The starting design is an 83-residue minibinder that lies along the edge of a β-sheet in its target, a bacterial universal stress protein. The structures are all models, and each effect on binding is a computed judgment drawn from the predicted interface, with nothing measured.

Target sequence: MAKKILVPTDGSERAEIAADFAIDLAKQLGASLQFVSVVDDYSPAFAYDLESGISVDINEIVEKRDRYVRESVDRLLEKAKAAGVPTEGKVVEGNAWEEILAEAKRSGADQIIMGSHGRRALAAAVLGNVTFNVIHHSKIPVTVIPIHD

Starting design: SVEFVFEDNDEPQEFSGTLPENRIEVRAVRDPDGIIRLFINGREFIIVLRPDRSFPLPPVKLPNDGLVILSVSMSADGVLRIR

One binder strand pairs with a target strand, making backbone hydrogen bonds from binder I46 to target V144 and from binder V48 to target V142. Beside this pairing, binder F45 rests on target F21, T143 and I145. Binder P56, P58, P59 and I69 cover a target helix that presents F21, D24, L25, Q28 and L29, while binder I35 and V48 meet I135 on another helix.

Round 1 tries R43E, on the pairing strand, where the arginine lies against target F21. The calculation has no real preference, and the starting design remains the running best. Glutamate also reaches F21, which suggests that this contact depends little on charge.

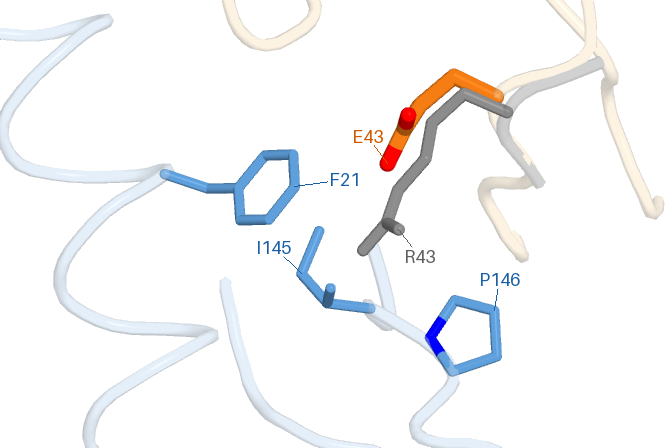
R43E near target F21, I145 and P146, with the old side chain in gray, the new one in orange and target residues in blue. The close-ups each come from a single predicted structure, whose polar contacts are dashed; the text counts only contacts that most of the models share.

In round 2 the mutation is P56I, replacing a proline that sits on target L25 and L29. It is strongly disfavored by the calculation, and no reliable pose emerges. Isoleucine is also nonpolar, so the loss may lie in the proline's compact ring or its restraint on the backbone.

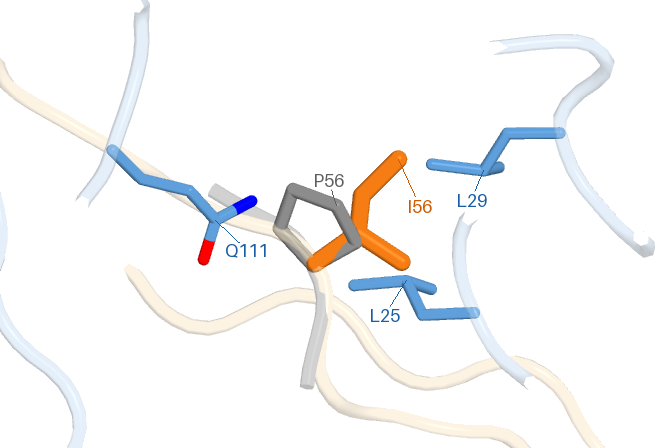
P56I laid onto the earlier design's pose, with target L25, L29 and Q111.

Round 3 makes P58R in a binder loop, where the proline contacts target F21. The calculation disfavors it heavily and cannot place the binder with confidence. A long, charged side chain is probably hard to accommodate against this aromatic patch, and the loop also loses a rigid residue.

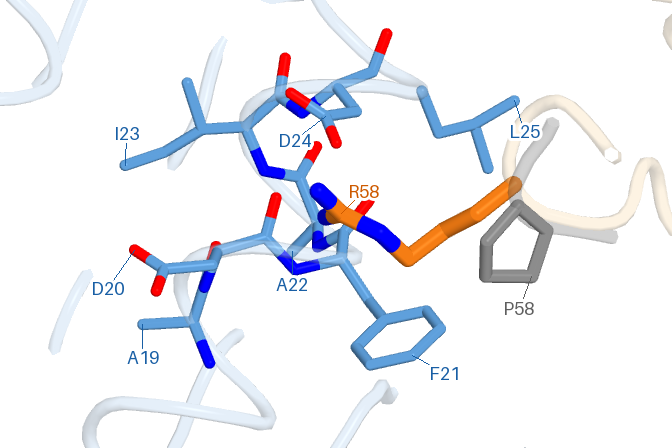
P58R overlaid on the earlier pose, beside target residues A19 through L25.

R43L, in round 4, returns to the arginine on target F21. The predicted result is about even, so the arginine stays. Leucine keeps the contact, but a fully nonpolar side chain appears to add nothing here.

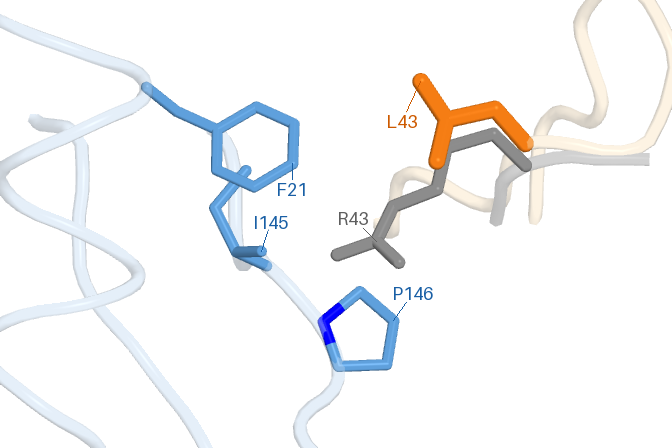
R43L with target F21, I145 and P146.

Round 5 tests I46T. The isoleucine hydrogen-bonds through its backbone to target V144 and presses its side chain against V144 and P146. This mutation is sharply disfavored, leaving no dependable model of the complex. Threonine could make the same backbone bond and is similarly branched, so the likely cost is a smaller, more polar side chain on a hydrophobic surface.

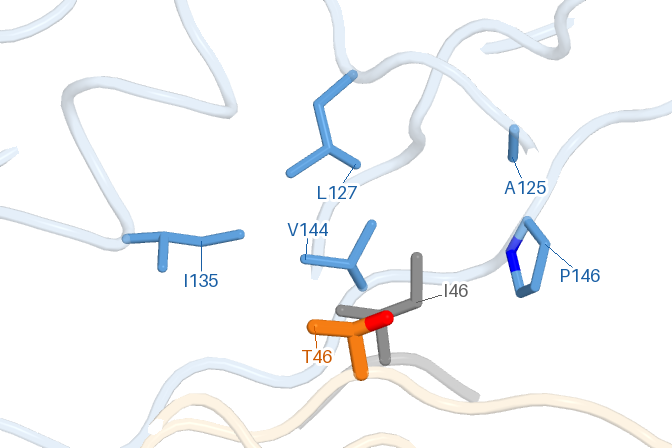
I46T among target A125, L127, I135, V144 and P146.

Round 6 brings V48A, at the valine that touches target I135 and bonds to the backbone of V142. The calculation favors it, and it becomes the running best. Alanine keeps both interactions and now also packs against V142. Elsewhere, binder D31 picks up target A124, while binder I35 leaves target I135 and binder I47 leaves target T143. The smaller side chain may let the paired strands settle together more comfortably.

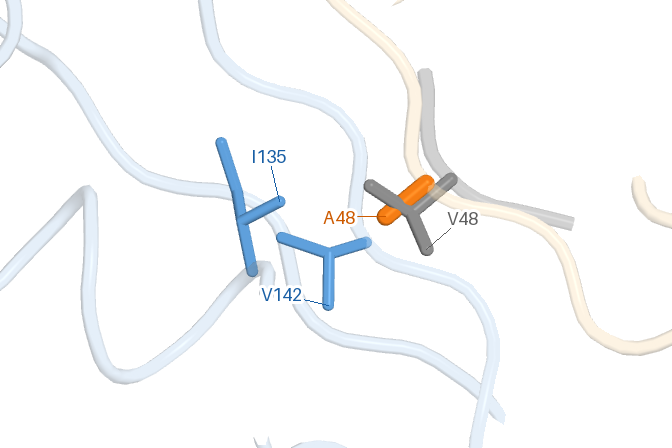
V48A next to target I135 and V142.

On the V48A background, round 7 tries R43Q at the contact with target F21. The calculation is indifferent, and the mutation is not kept. Glutamine still meets F21, in line with a tolerant position. Binder D31 loses target A124 at no evident cost.

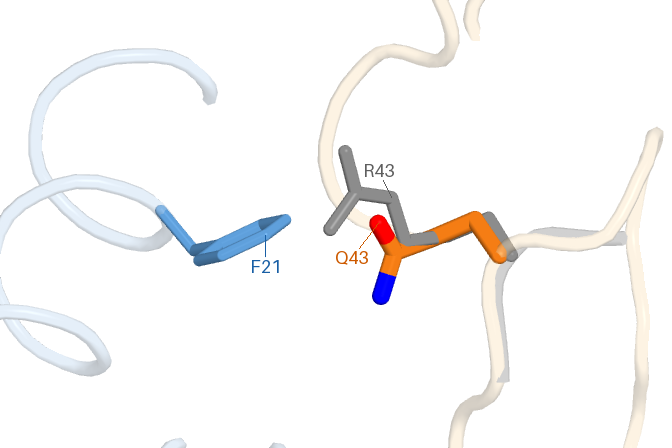
R43Q and target F21.

Round 8 substitutes P58D for the loop proline on target F21. The variant is strongly disfavored and has no trustworthy pose. Both a short acid and a long base have now fared badly here, pointing to a need for proline's shape or nonpolar surface more than a preference for either charge.

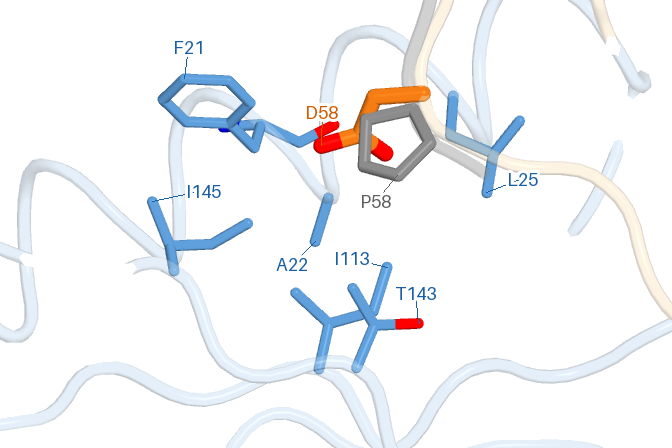
P58D placed on the earlier design's pose, with target F21, A22, L25, I113, T143 and I145.

In round 9, D31E lengthens an acidic side chain on another binder strand, where the aspartate touches target A124. It is neither favored nor disfavored, and D31 stays. The glutamate only grazes target A123, and the contacts of binder I35 with target I135 and binder I47 with target T143 return. These contacts seem able to come and go with little consequence.

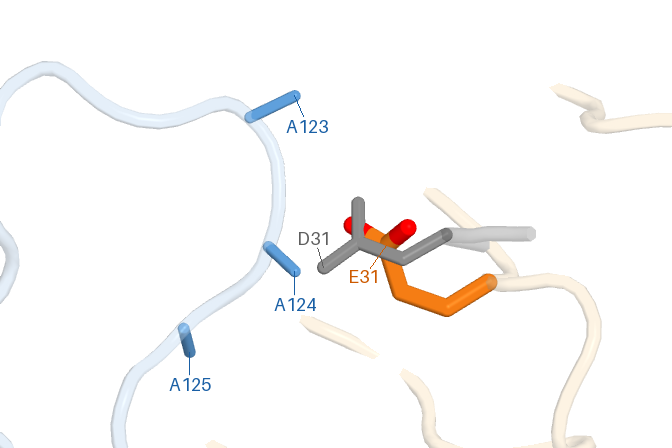
D31E near target A123, A124 and A125.

Round 10 shortens a different acid with E44D, where the glutamate lies on target P146. The calculation treats the two about equally, so E44 is retained. Aspartate keeps P146 and adds packing and a hydrogen bond with target H148, while binder D31 loses target A124. A bond so near the target's chain end may be too exposed to be worth much.

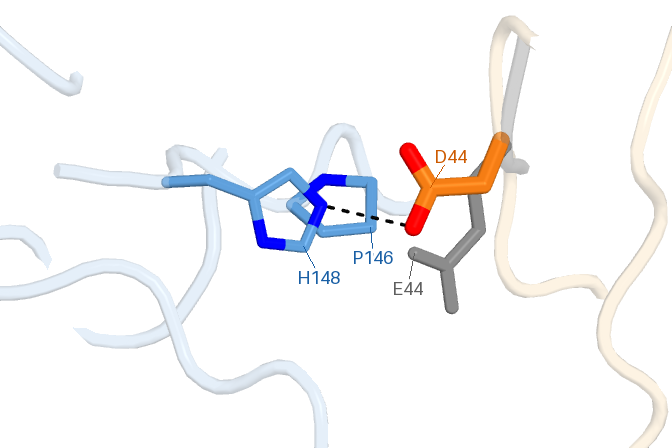
E44D with target P146 and H148.

P58Y is the mutation in round 11, putting an aromatic ring in place of the proline against target F21. It is disfavored by a wide margin. Tyrosine still contacts F21, but binder P56 loses target L25, binder P59 loses target D24, and binder D31 loses target A124. The bulky ring probably pushes the loop off the helix. Taken with the arginine and aspartate results, this suggests that proline's size and geometry are what the site needs.

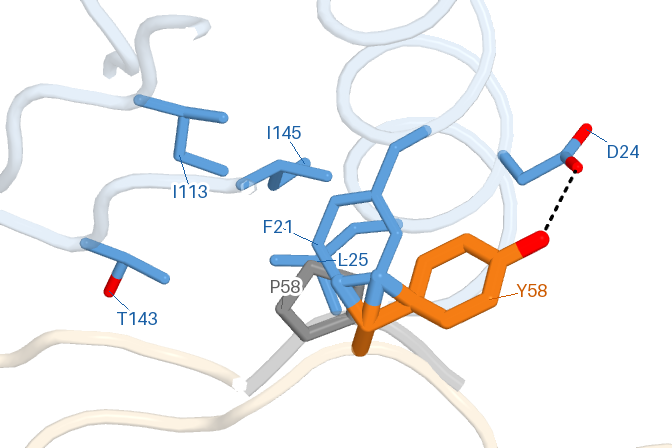
P58Y among target F21, D24, L25, I113, T143 and I145.

Round 12 applies E44V to the glutamate on target P146. The calculation disfavors the change. Valine holds on to P146, and the model even gains contacts from binder I47 to target T143 and binder I69 to target L29, plus a hydrogen bond from binder R50 to the backbone of target I135. The contacts do not explain the drop. Since aspartate was tolerated, the position may prefer an acidic or polar group.

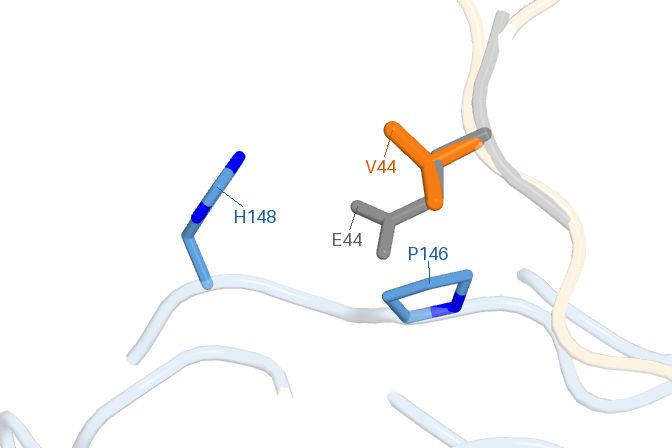
E44V beside target P146 and H148.

Round 13 examines P59I, at the loop proline resting on target D24 and L25. The variant is heavily disfavored, and its placement on the target is uncertain. As at position 56, a nonpolar replacement is not enough, perhaps because the prolines shape this stretch of backbone to fit the helix.

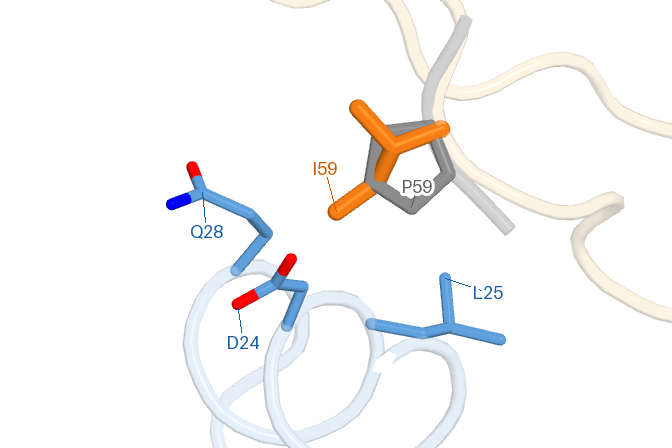
P59I with target D24, L25 and Q28.

In round 14, F55M replaces a phenylalanine that contacts target P141. This is favored by the calculation and joins V48A in the running best. Methionine extends along target P141, V142 and T143. Binder L49 now reaches P141, and binder P56 packs against target Q111 and hydrogen-bonds to it through its own backbone, while binder D31 loses target A124. A slim, flexible side chain plausibly follows the target strand better than a rigid ring and lets its neighbors come closer.

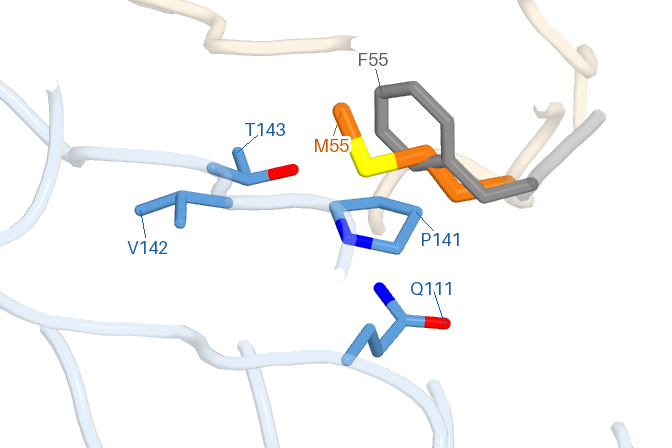
F55M with target Q111, P141, V142 and T143.

Round 15 tries R50Q on V48A/F55M, where the loop arginine bonds to the backbone of target S138 and leans on K139. The prediction hardly moves, and R50 is kept. Glutamine preserves both interactions and adds packing on target I140 and a hydrogen bond to its backbone. Binder I35 also gains target H136. Either polar side chain seems adequate for this target loop.

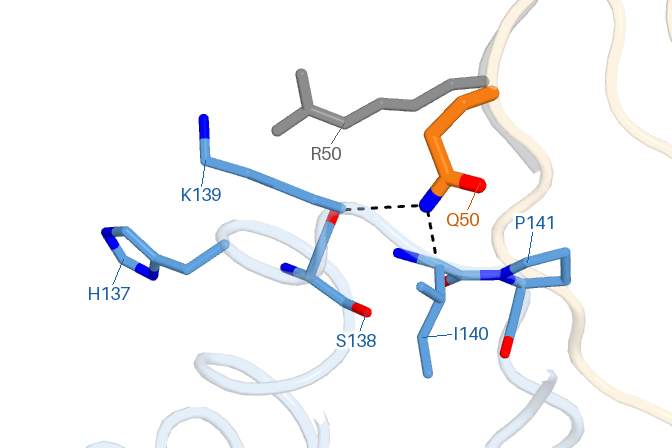
R50Q alongside target H137, S138, K139, I140 and P141.

Round 16 revisits R43L, now on V48A/F55M, with the arginine still against target F21. Again the calculation shows no clear preference, and the running best is unchanged. Leucine only brushes F21, and binder I35 gains target H136. Position 43 appears to contribute little through any particular side chain.

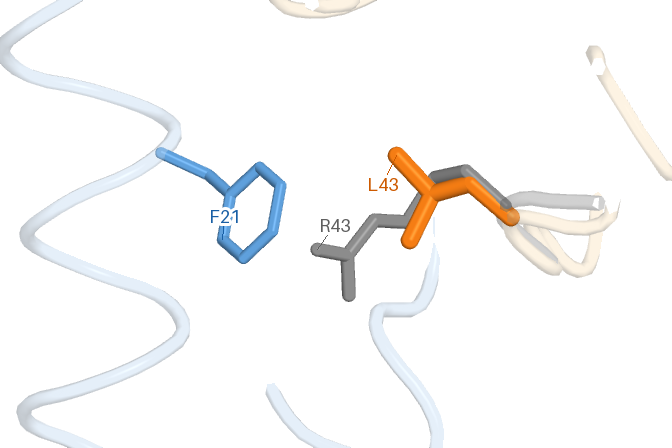
R43L beside target F21.

The best design overall is V48A/F55M. The calculation strongly favors it over the starting design and predicts its interface with confidence.

Final design: SVEFVFEDNDEPQEFSGTLPENRIEVRAVRDPDGIIRLFINGREFIIALRPDRSMPLPPVKLPNDGLVILSVSMSADGVLRIR

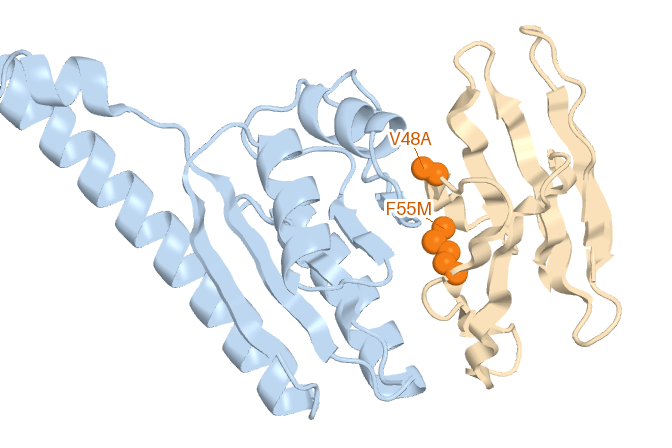
The whole final complex, with the target in pale blue, the binder in pale orange and the side chains that differ from the start as orange spheres.

Against this target, the predictions favor a binder strand paired with target V142 and V144, with closely fitting nonpolar side chains around it. Binder position 46 wants a hydrophobic residue such as isoleucine against target V144 and P146. Position 48 does better with alanine than valine next to target I135, and position 55 does better with methionine than phenylalanine along target P141 to T143. Binder F45 bridges the target's strand and helix in both the starting and final models, though it was never varied. Prolines at binder positions 56, 58 and 59 suit the helix face around target F21, D24, L25 and L29, and every replacement tried there carries a large predicted penalty.

The margins are more forgiving. Binder position 43 accepts charged, polar or nonpolar residues, 31 and 44 accept either acid, and 50 accepts arginine or glutamine. The predictions argue against threonine at 46, valine at 44, and charge or bulk at 58, and they give little reward for extra hydrogen bonds at the rim.